# Shaping a minibinder for Protein rrf2

The target is Protein rrf2 from Desulfovibrionaceae.

Target sequence: MRCQDCLFHISRLDDFHEETMRITTKSRYATRMVLDIAVHGQHGPVLSRDIAERQDIPLKYLEKLIRELRKAGLIVSRRGPQGGHTLAIPATDITVGDIVRIMECPPKYDDCACADNDCEGCPMAEGCLTRNIWVETTRCMFEKLDSFVIGELIK

Starting minibinder sequence: GMSIEDFVNMVRDQVEEEADQDFDENDPESHKAVSRALRENPEALKGVDPDDPKQIKALAMYMYAWANGEMTTEEFERRFYKEIGQ

The two are predicted to dock like this:
């Protein structure tokens, strides 16, 4: 199924038409960081400072995202003069959807926009009239995001 | 005794892995972690007063720079002790 009918939680029709950035600011930086490490890390760890400079990301914010990516198992970090960051798994096993899930999707029910949200623990789960809208839209979005493999993008 | 590298890694792990916080060289909570670790491991950095806020802030700044690959261990020792007047 093509994701041409997919809406990025931007269907607020009563506002001026602008592209929403809800999933893109944090996720966009994280995606650029993972791509940077994939490209520049072939011969050794990549320093936070170098990623920040190349990608124009504030260093302190980048370091916060590094910790999140490390906790999620996407990167490995070493401290010291010979340190830096490397991918923890092959670039061919990482999708943009993986990165977006890590950056945007808590494990709890309180975000119906996340692909893995089955509404567990939500007090409105039974009889929720909008559940299908969010679940199906989110599923479509992540289907498309998962089609972008980091290892293919850097070829 | 404990090397400077081991001291830095131990403090960073305590803040980042055990307490799930960001180490920030300007954050009072990071300074408290550095001061506590220095009291517990005084031989790692001889001549540093764990109760002197200026020395602890300087130490945190050099620990941050070292961890991020901005200086060697030898540069850390030379520049830090010069800055605190030792």
């Amino acid at each position: 199924m093509r994701c041409q009918d997919c809406l990025f939680h931007i269907s607020r029709l009563d506002d001026f038409h602008e592209e929403t950035m809800r999933i893109t600011t944090k996720s966009r930086y994280a995606t650029r960081m993972v791509l940077d490490i994939a490209v520049h890390g072939q011969h050794g760890p990549v320093l936070s400072r170098d990623i920040a400079e190349r990608q124009d990301i504030p260093l302190k914010y980048l370091e916060k995202l590094i910790r999140e990516l490390r906790k999620a198992g996407l990167i490995v970090s070493r401290r010291g003069p010979q340190g830096g960051h490397t991918l923890a798994i092959p670039a061919t096993d990482i999708t943009v959807g993986d990165i977006v899930r890590i950056m945007e999707c808590p494990p709890k029910y309180d975000d119906c926009a996340c692909a893995d949200n089955d509404c567990e623990g939500c007090p409105m789960a039974e009889g929720c009239l909008t559940r299908n809208i969010w679940v199906e839209t989110t599923r479509c979005m992540f289907e498309k995001l998962d089609s972008f493999v980091i290892g293919e993008l850097i070829k | 005794g404990m090397s400077i590298e081991d001291f830095v890694n131990m403090v960073r792990d305590q803040v980042e892995e055990e307490a799930d916080q960001d180490f920030d060289e300007n954050d009072p909570e990071s300074h408290k972690a550095v001061s506590r670790a220095l009291r517990e491991n005084p031989e790692a950095l001889k001549g540093v007063d764990p109760d002197d806020p200026k020395q602890i802030k300087a130490l945190a700044m050099y620990m941050y720079a070292w961890a991020n690959g901005e200086m060697t261990t030898e540069e850390f020792e030379r520049r830090f002790y010069k800055e605190i007047g030792q």

All structures and binding effects here are computed rather than measured, and they may be mistaken.

## Helix 1 and its neighbours at the interface

How does predicted affinity respond when the binder takes on E16D and T72V?

Result: It falls sharply. In the starting design, our reference for now, Glu16 on helix 1 forms a salt bridge with the target's Arg79, while the binder's loop residue Thr72 only grazes target Pro81. Aspartate keeps the charge with less reach, and valine swaps a hydroxyl for a methyl. The pair yields no reliable bound structure, so neither change can be singled out.

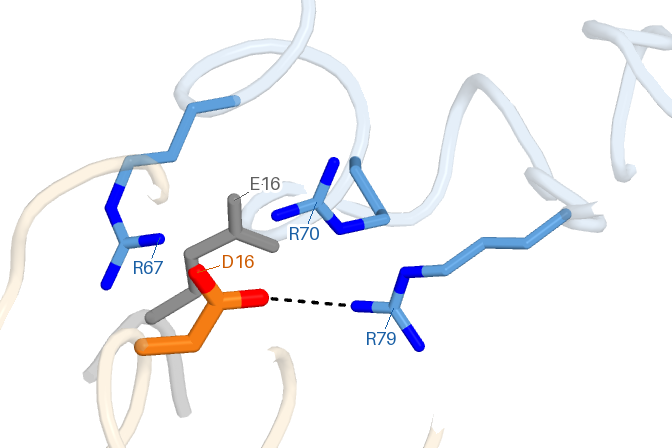
E16D near target Arg67, Arg70 and Arg79, with the old side chain gray, the new one orange and target residues blue. Here and below, any dashes link polar atoms that lie close in one sampled model; only those that persist from model to model count as bonds in the text.

Is a design with E16D and Y64F expected to be a stronger binder than the reference, or a weaker one?

Result: A much weaker one. Tyr64, on the binder's helix 3, rests against the target's Lys60 and Glu63 and hydrogen bonds to them. Phenylalanine keeps the ring but lacks the hydroxyl. That loss could matter, but Glu16 is shortened too, and the complex is too uncertain to inspect.

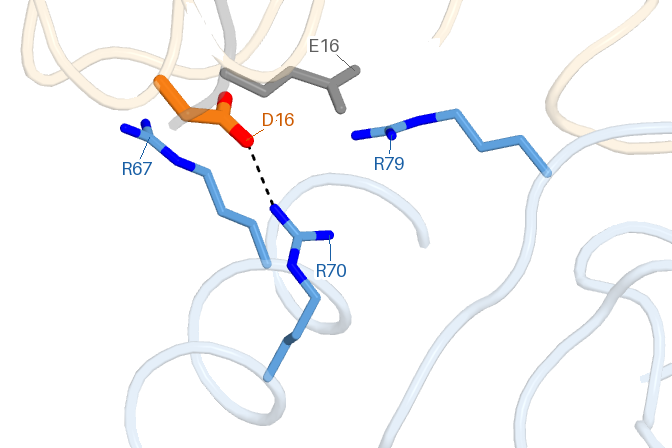
E16D with target Arg67, Arg70 and Arg79.

Would the R12Y design be predicted to outcompete the reference for the target?

Result: Yes, plausibly by a wide margin. Arg12 on helix 1 lies against the target's Arg79, putting like charges close together. Tyrosine keeps the contact and probably relieves the repulsion, with an aromatic face that suits arginine's flat, positive tip.

Nearby, binder Glu16, Asp20 and Asp22 gain contacts with target Arg67, while Glu17 loses its salt bridge to target Arg70 and Tyr64 lets go of target Lys60. R12Y is carried forward as the new reference.

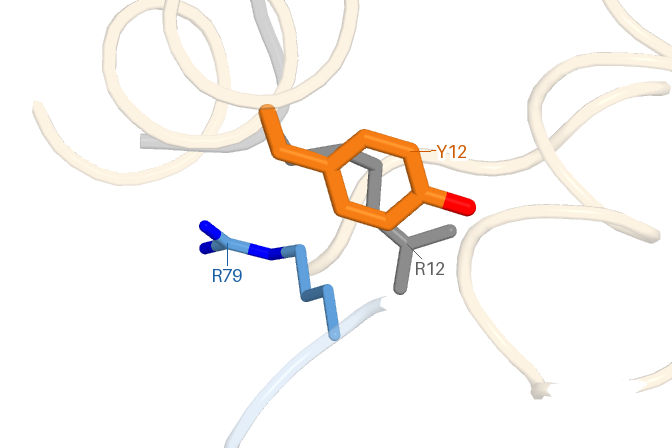
R12Y beside target Arg79.

## The tip of helix 3

Does A67I make the binder hold the target more tightly in the prediction?

Result: No; modelled binding is far weaker. Ala67 touches the target's Arg79, and its backbone hydrogen bonds to that of target Gly80. Isoleucine preserves these contacts, but binder Trp66 loses touch with Arg79 and Glu16 loses its salt bridge to target Arg67. A branched side chain may be too bulky where the backbones come so close.

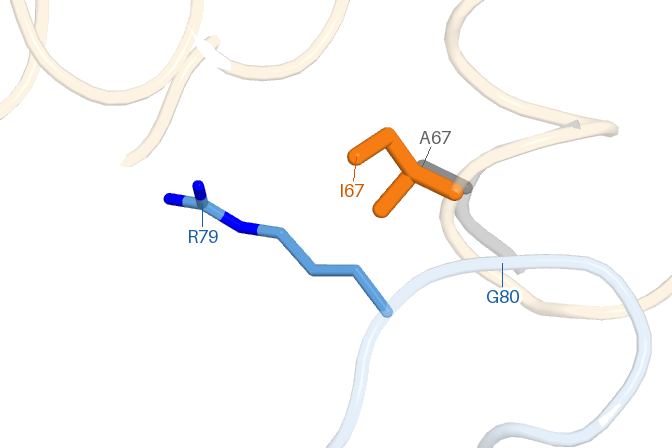
A67I next to target Arg79 and Gly80.

Does G69Y improve predicted binding?

Result: No, it makes it much worse. Gly69, in the binder loop just past helix 3, brushes the target's Leu47, Gly80 and Pro81. With tyrosine, no dependable pose emerges. Glycine takes little room and allows backbone angles that other residues resist, and either property could be needed here.

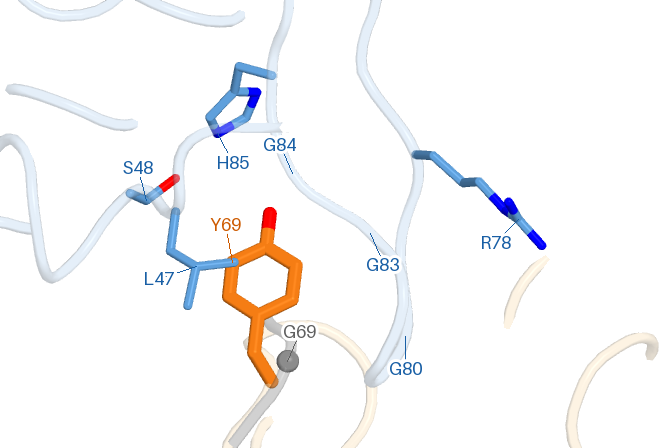
G69Y among target residues including Leu47, Ser48, Arg78 and Gly80.

Is a design carrying A67R and N68S predicted to lose affinity?

Result: Yes, a great deal. The binder's Ala67 gives way to a long, positive side chain right beside the target's Arg79. Asn68, only lightly in touch with target Leu47 and Glu63, shrinks to serine. Crowding and repulsion at position 67 are reasonable suspects, but the changes come together and leave no trustworthy structure.

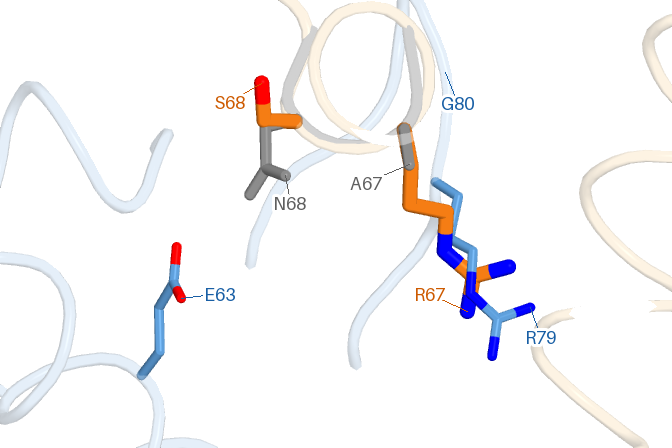
A67R and N68S laid onto the earlier design's pose, with target Glu63, Arg79 and Gly80.

## Facing the target's charged side chains

What happens to predicted affinity with Y12L?

Result: It falls. Leucine contacts the target's Arg79 just as the binder's Tyr12 does, so the contacts alone don't explain the difference. Leucine also avoids the charge clash of the original arginine, which suggests that tyrosine offers something more, perhaps a flat ring for Arg79 to lie against.

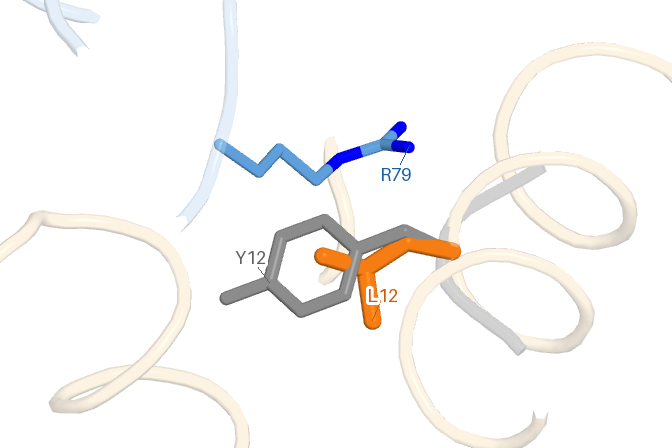
Y12L beside target Arg79.

With Y12F and Y64D, is the modelled binder stronger or weaker than the reference?

Result: Far weaker. Phe12 still leans on the target's Arg79. Asp64, however, makes no lasting target contact, whereas Tyr64 both touches and hydrogen bonds to target Glu63. Binder Glu16 also loses its salt bridge to target Arg67. A short acid seems a poor partner for a glutamate, though a cost from Y12F cannot be excluded.

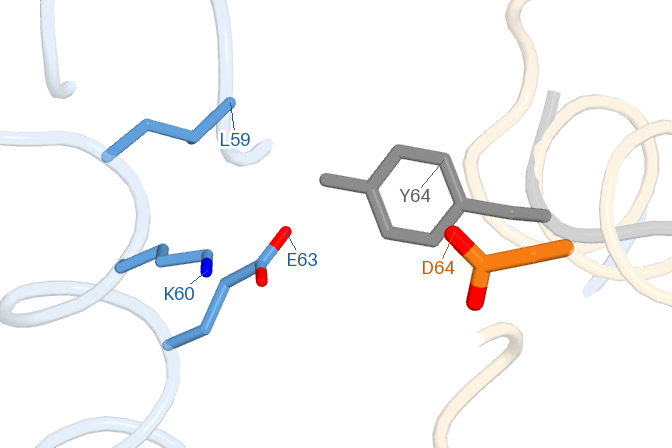
Y64D near target Leu59, Lys60 and Glu63.

Would a design with E16D and D22V be expected to beat the reference in competition for the target?

Result: Yes, plausibly it would. The binder's Glu16 forms a salt bridge with the target's Arg67. Asp16 bridges to Arg67 and Arg70 and adds a backbone hydrogen bond with Arg67. In the following loop, Asp22 gives up its own salt bridges to those arginines, and Val22 nestles against target Glu63 and Arg67. Binder Asp24 gains a salt bridge to target Lys60, while Asp20 loses its backbone hydrogen bond with Arg67.

The pair may divide the work well, with aspartate meeting the charges and valine covering the hydrocarbon stems of the target's side chains. Neither earns the credit alone, but E16D, present in earlier losses, is evidently acceptable in this setting. Both changes join R12Y in the new reference.

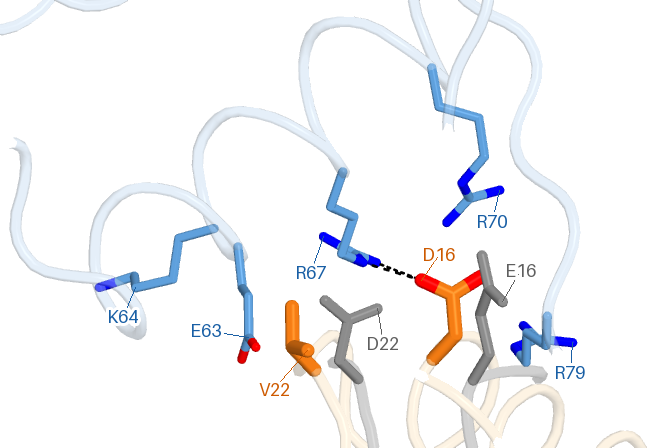
D22V and E16D with target Glu63, Lys64, Arg67, Arg70 and Arg79.

Is the D13A design computed to bind more tightly than the reference?

Result: No; predicted binding is weaker. Asp13 on helix 1 forms a salt bridge with the target's Arg79, and alanine makes no stable contact in its place. The likely cost is the missing negative charge, which complements the ring of neighbouring Tyr12.

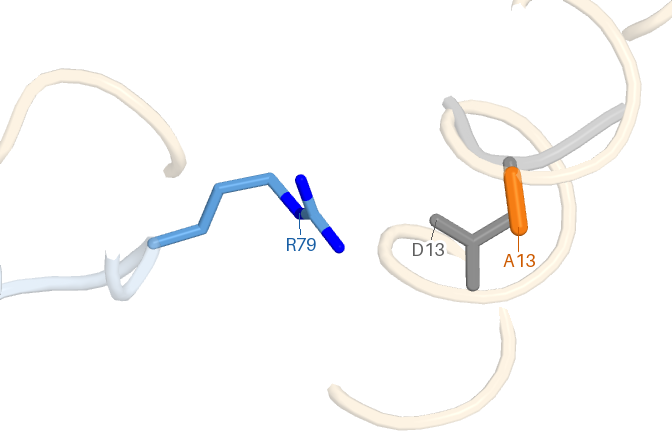
D13A beside target Arg79.

## Around the target's loop from Arg79 to Pro81

Does A67W help binding in the model?

Result: No, it hurts badly. Tryptophan replaces the binder's small Ala67 beside the target's Arg79 and Gly80, and the prediction no longer settles on a pose. Together with the isoleucine and arginine designs, this suggests there is little room for more than a methyl group.

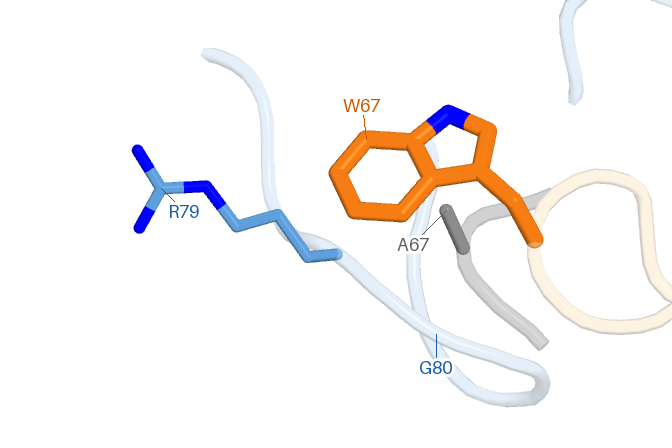
A67W next to target Arg79 and Gly80.

Do Y12W and T72L together cost the binder predicted affinity?

Result: Yes, and the loss is large. The binder's ring against target Arg79 grows larger, while Thr72, at the fringe of target Pro81, becomes a longer, nonpolar leucine. No convincing complex results. Either change could be responsible, so this says little about tryptophan on its own.

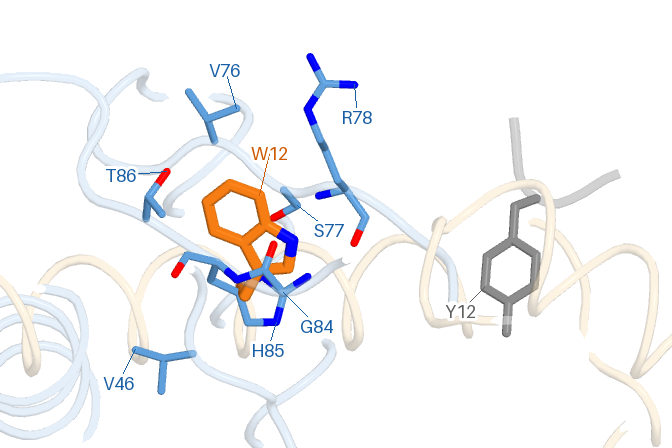
Y12W laid onto the earlier design's pose, with target residues including Val76, Ser77, Arg78 and His85.

How does T72V alone affect predicted affinity?

Result: It drops steeply, and the pose becomes unreliable. The binder's Thr72 has only a glancing contact with target Pro81 and valine is almost the same size, so the interface does not explain this. The hydroxyl may support the binder's own local structure. Losing it could also account for the earlier designs with valine or leucine here.

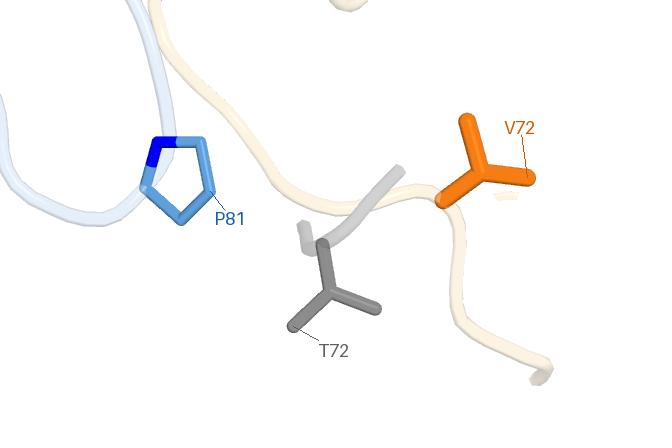
T72V laid onto the earlier design's pose, near target Pro81.

## Along the target helix from Lys60 to Lys71

Do Q21D and Y64H make for a stronger or a weaker predicted binder than the reference?

Result: Neither; it is expected to bind about equally well. Gln21, in a binder loop, only skims the target's Arg67, whereas Asp21 gains a salt bridge to target Lys64 and a backbone hydrogen bond with Arg67. His64 lacks Tyr64's packing against target Glu63, but hydrogen bonds to both Glu63 and Lys60.

The changes may offset each other, or each may be neutral. A polar ring at position 64 appears tolerable, at least alongside Asp21. The reference stays as it is.

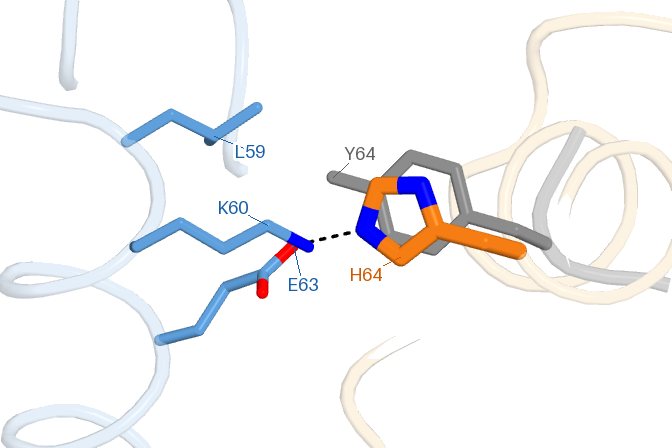
Y64H near target Leu59, Lys60 and Glu63.

Would a design with D16S and V22I be predicted to win the target from the reference?

Result: No, it would plausibly lose by a long way. The binder's Ser16 hardly reaches target Arg67, forfeiting Asp16's backbone hydrogen bond and its salt bridges to Arg67 and Arg70. Ile22 keeps contact with Arg67 but rests on target Lys64 instead of Glu63, and binder Asp24 loses its salt bridge to target Lys60. Removing an acid from such a positive patch is a likely cause, though the larger isoleucine may contribute.

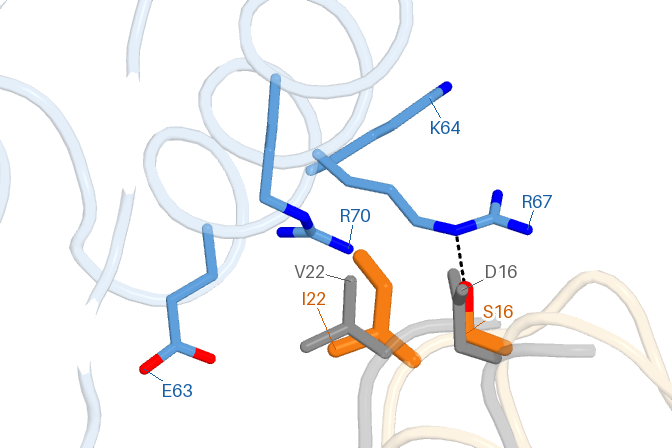
V22I and D16S with target Glu63, Lys64, Arg67 and Arg70.

## The edges of the site

Does the G69L design bind more tightly than the reference in the model?

Result: No; predicted binding is much weaker. Where the binder's Gly69 makes only light contact, leucine presses against the target's Arg49, Gly80 and Pro81, and the whole binder shifts. Binder Asp6 and Asn9 pick up target Arg78, and Asn9 now hydrogen bonds to the backbone of Arg79 in place of its former bond. Asp13 loses its salt bridge to Arg79, and Asp16 its backbone hydrogen bond with target Arg67.

As with tyrosine, a large side chain here seems incompatible with the existing pose. New contacts are little help if making them disturbs the rest.

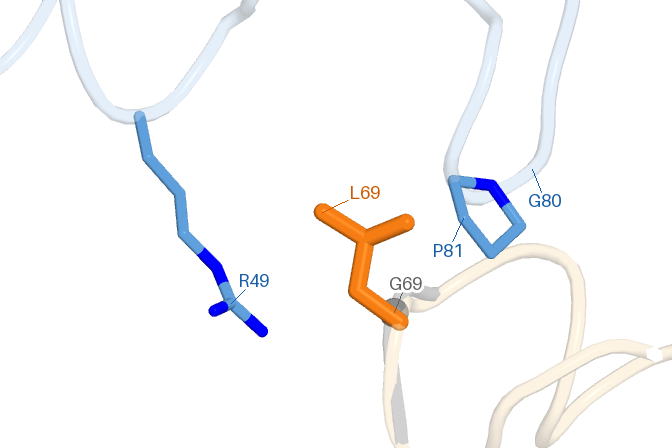
G69L with target Arg49, Gly80 and Pro81, the old binder laid onto the new pose.

Is N9E predicted to improve binding?

Result: No, it makes it worse. Asn9 on helix 1 hydrogen bonds to the target's Arg79, while glutamate lies against it and forms a salt bridge. Further along, the salt bridge to target Lys71 passes from binder Asp20 to Asp16. These contacts give no clear reason for the decline. Arg79 already pairs with binder Asp13, so another acid may add more crowding of negative charge than attraction.

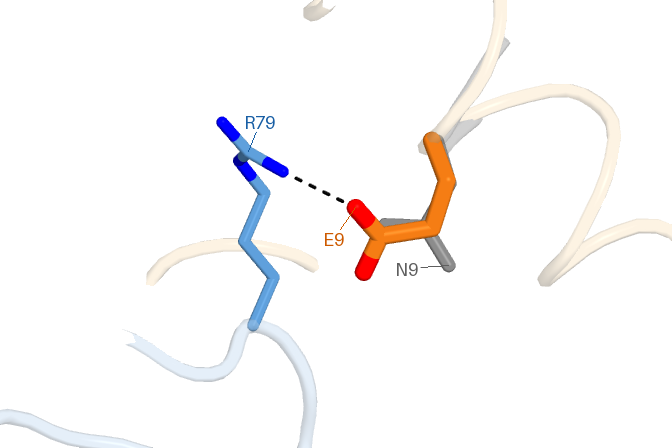
N9E beside target Arg79.

Is affinity expected to be lost with E25R and M71A?

Result: Yes, heavily. Glu25, in a binder loop, forms a salt bridge with the target's Lys60, and arginine would turn that attraction into repulsion. Binder Met71 scarcely meets target Pro81, but trimming it to alanine could loosen the binder's own packing. With no credible pose, the two effects cannot be separated.

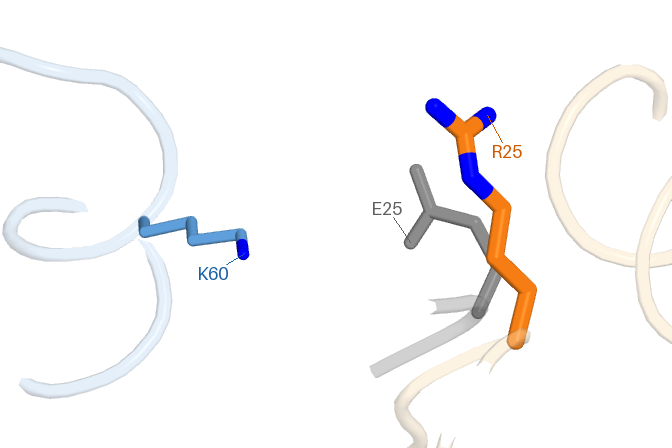
E25R near target Lys60.

## What this target wants

The best design carries R12Y, E16D and D22V. It is predicted to bind far better than the starting design, and its interface is modelled with confidence.

Its sequence is: GMSIEDFVNMVYDQVDEEADQVFDENDPESHKAVSRALRENPEALKGVDPDDPKQIKALAMYMYAWANGEMTTEEFERRFYKEIGQ

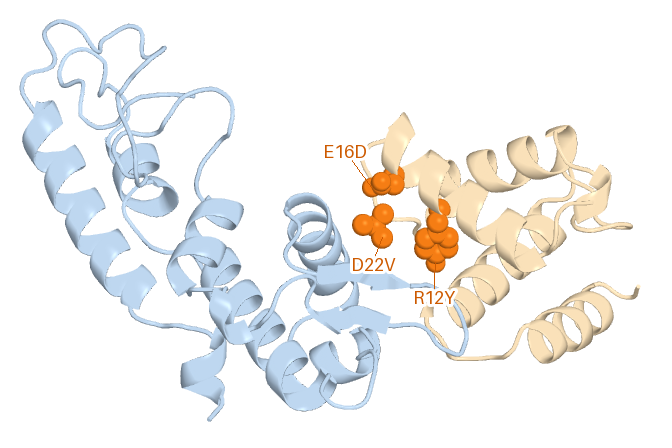
The whole final complex, with the target pale blue, the binder pale orange and the side chains that differ from the start as orange spheres.

The predictions favor surrounding the target's Arg79 with complementary binder side chains: tyrosine at position 12, an acid at 13 and a neutral hydrogen bond partner, asparagine, at 9. Arginine or leucine at 12 fares worse, as does an extra acid at 9.

Along the target's largely positive helix, they favor Asp16 facing Arg67 and Arg70, together with nonpolar Val22 against Glu63 and Arg67. Binder Asp20 pairs with target Arg67 and Lys71, and Asp24 and Glu25 with Lys60. Binder position 64 appears to suit a ring that can hydrogen bond to target Glu63.

At the target's loop from Arg79 to Pro81, the predictions favor a close fit. Binder Trp66 and Ala67 lie against the loop and make backbone hydrogen bonds to Gly80, while Glu70 pairs with nearby target Arg49. The changes to avoid are added bulk at Ala67 or Gly69, loss of the hydroxyl at Thr72, and probably the removal or reversal of the negative charges at binder positions 16 and 25.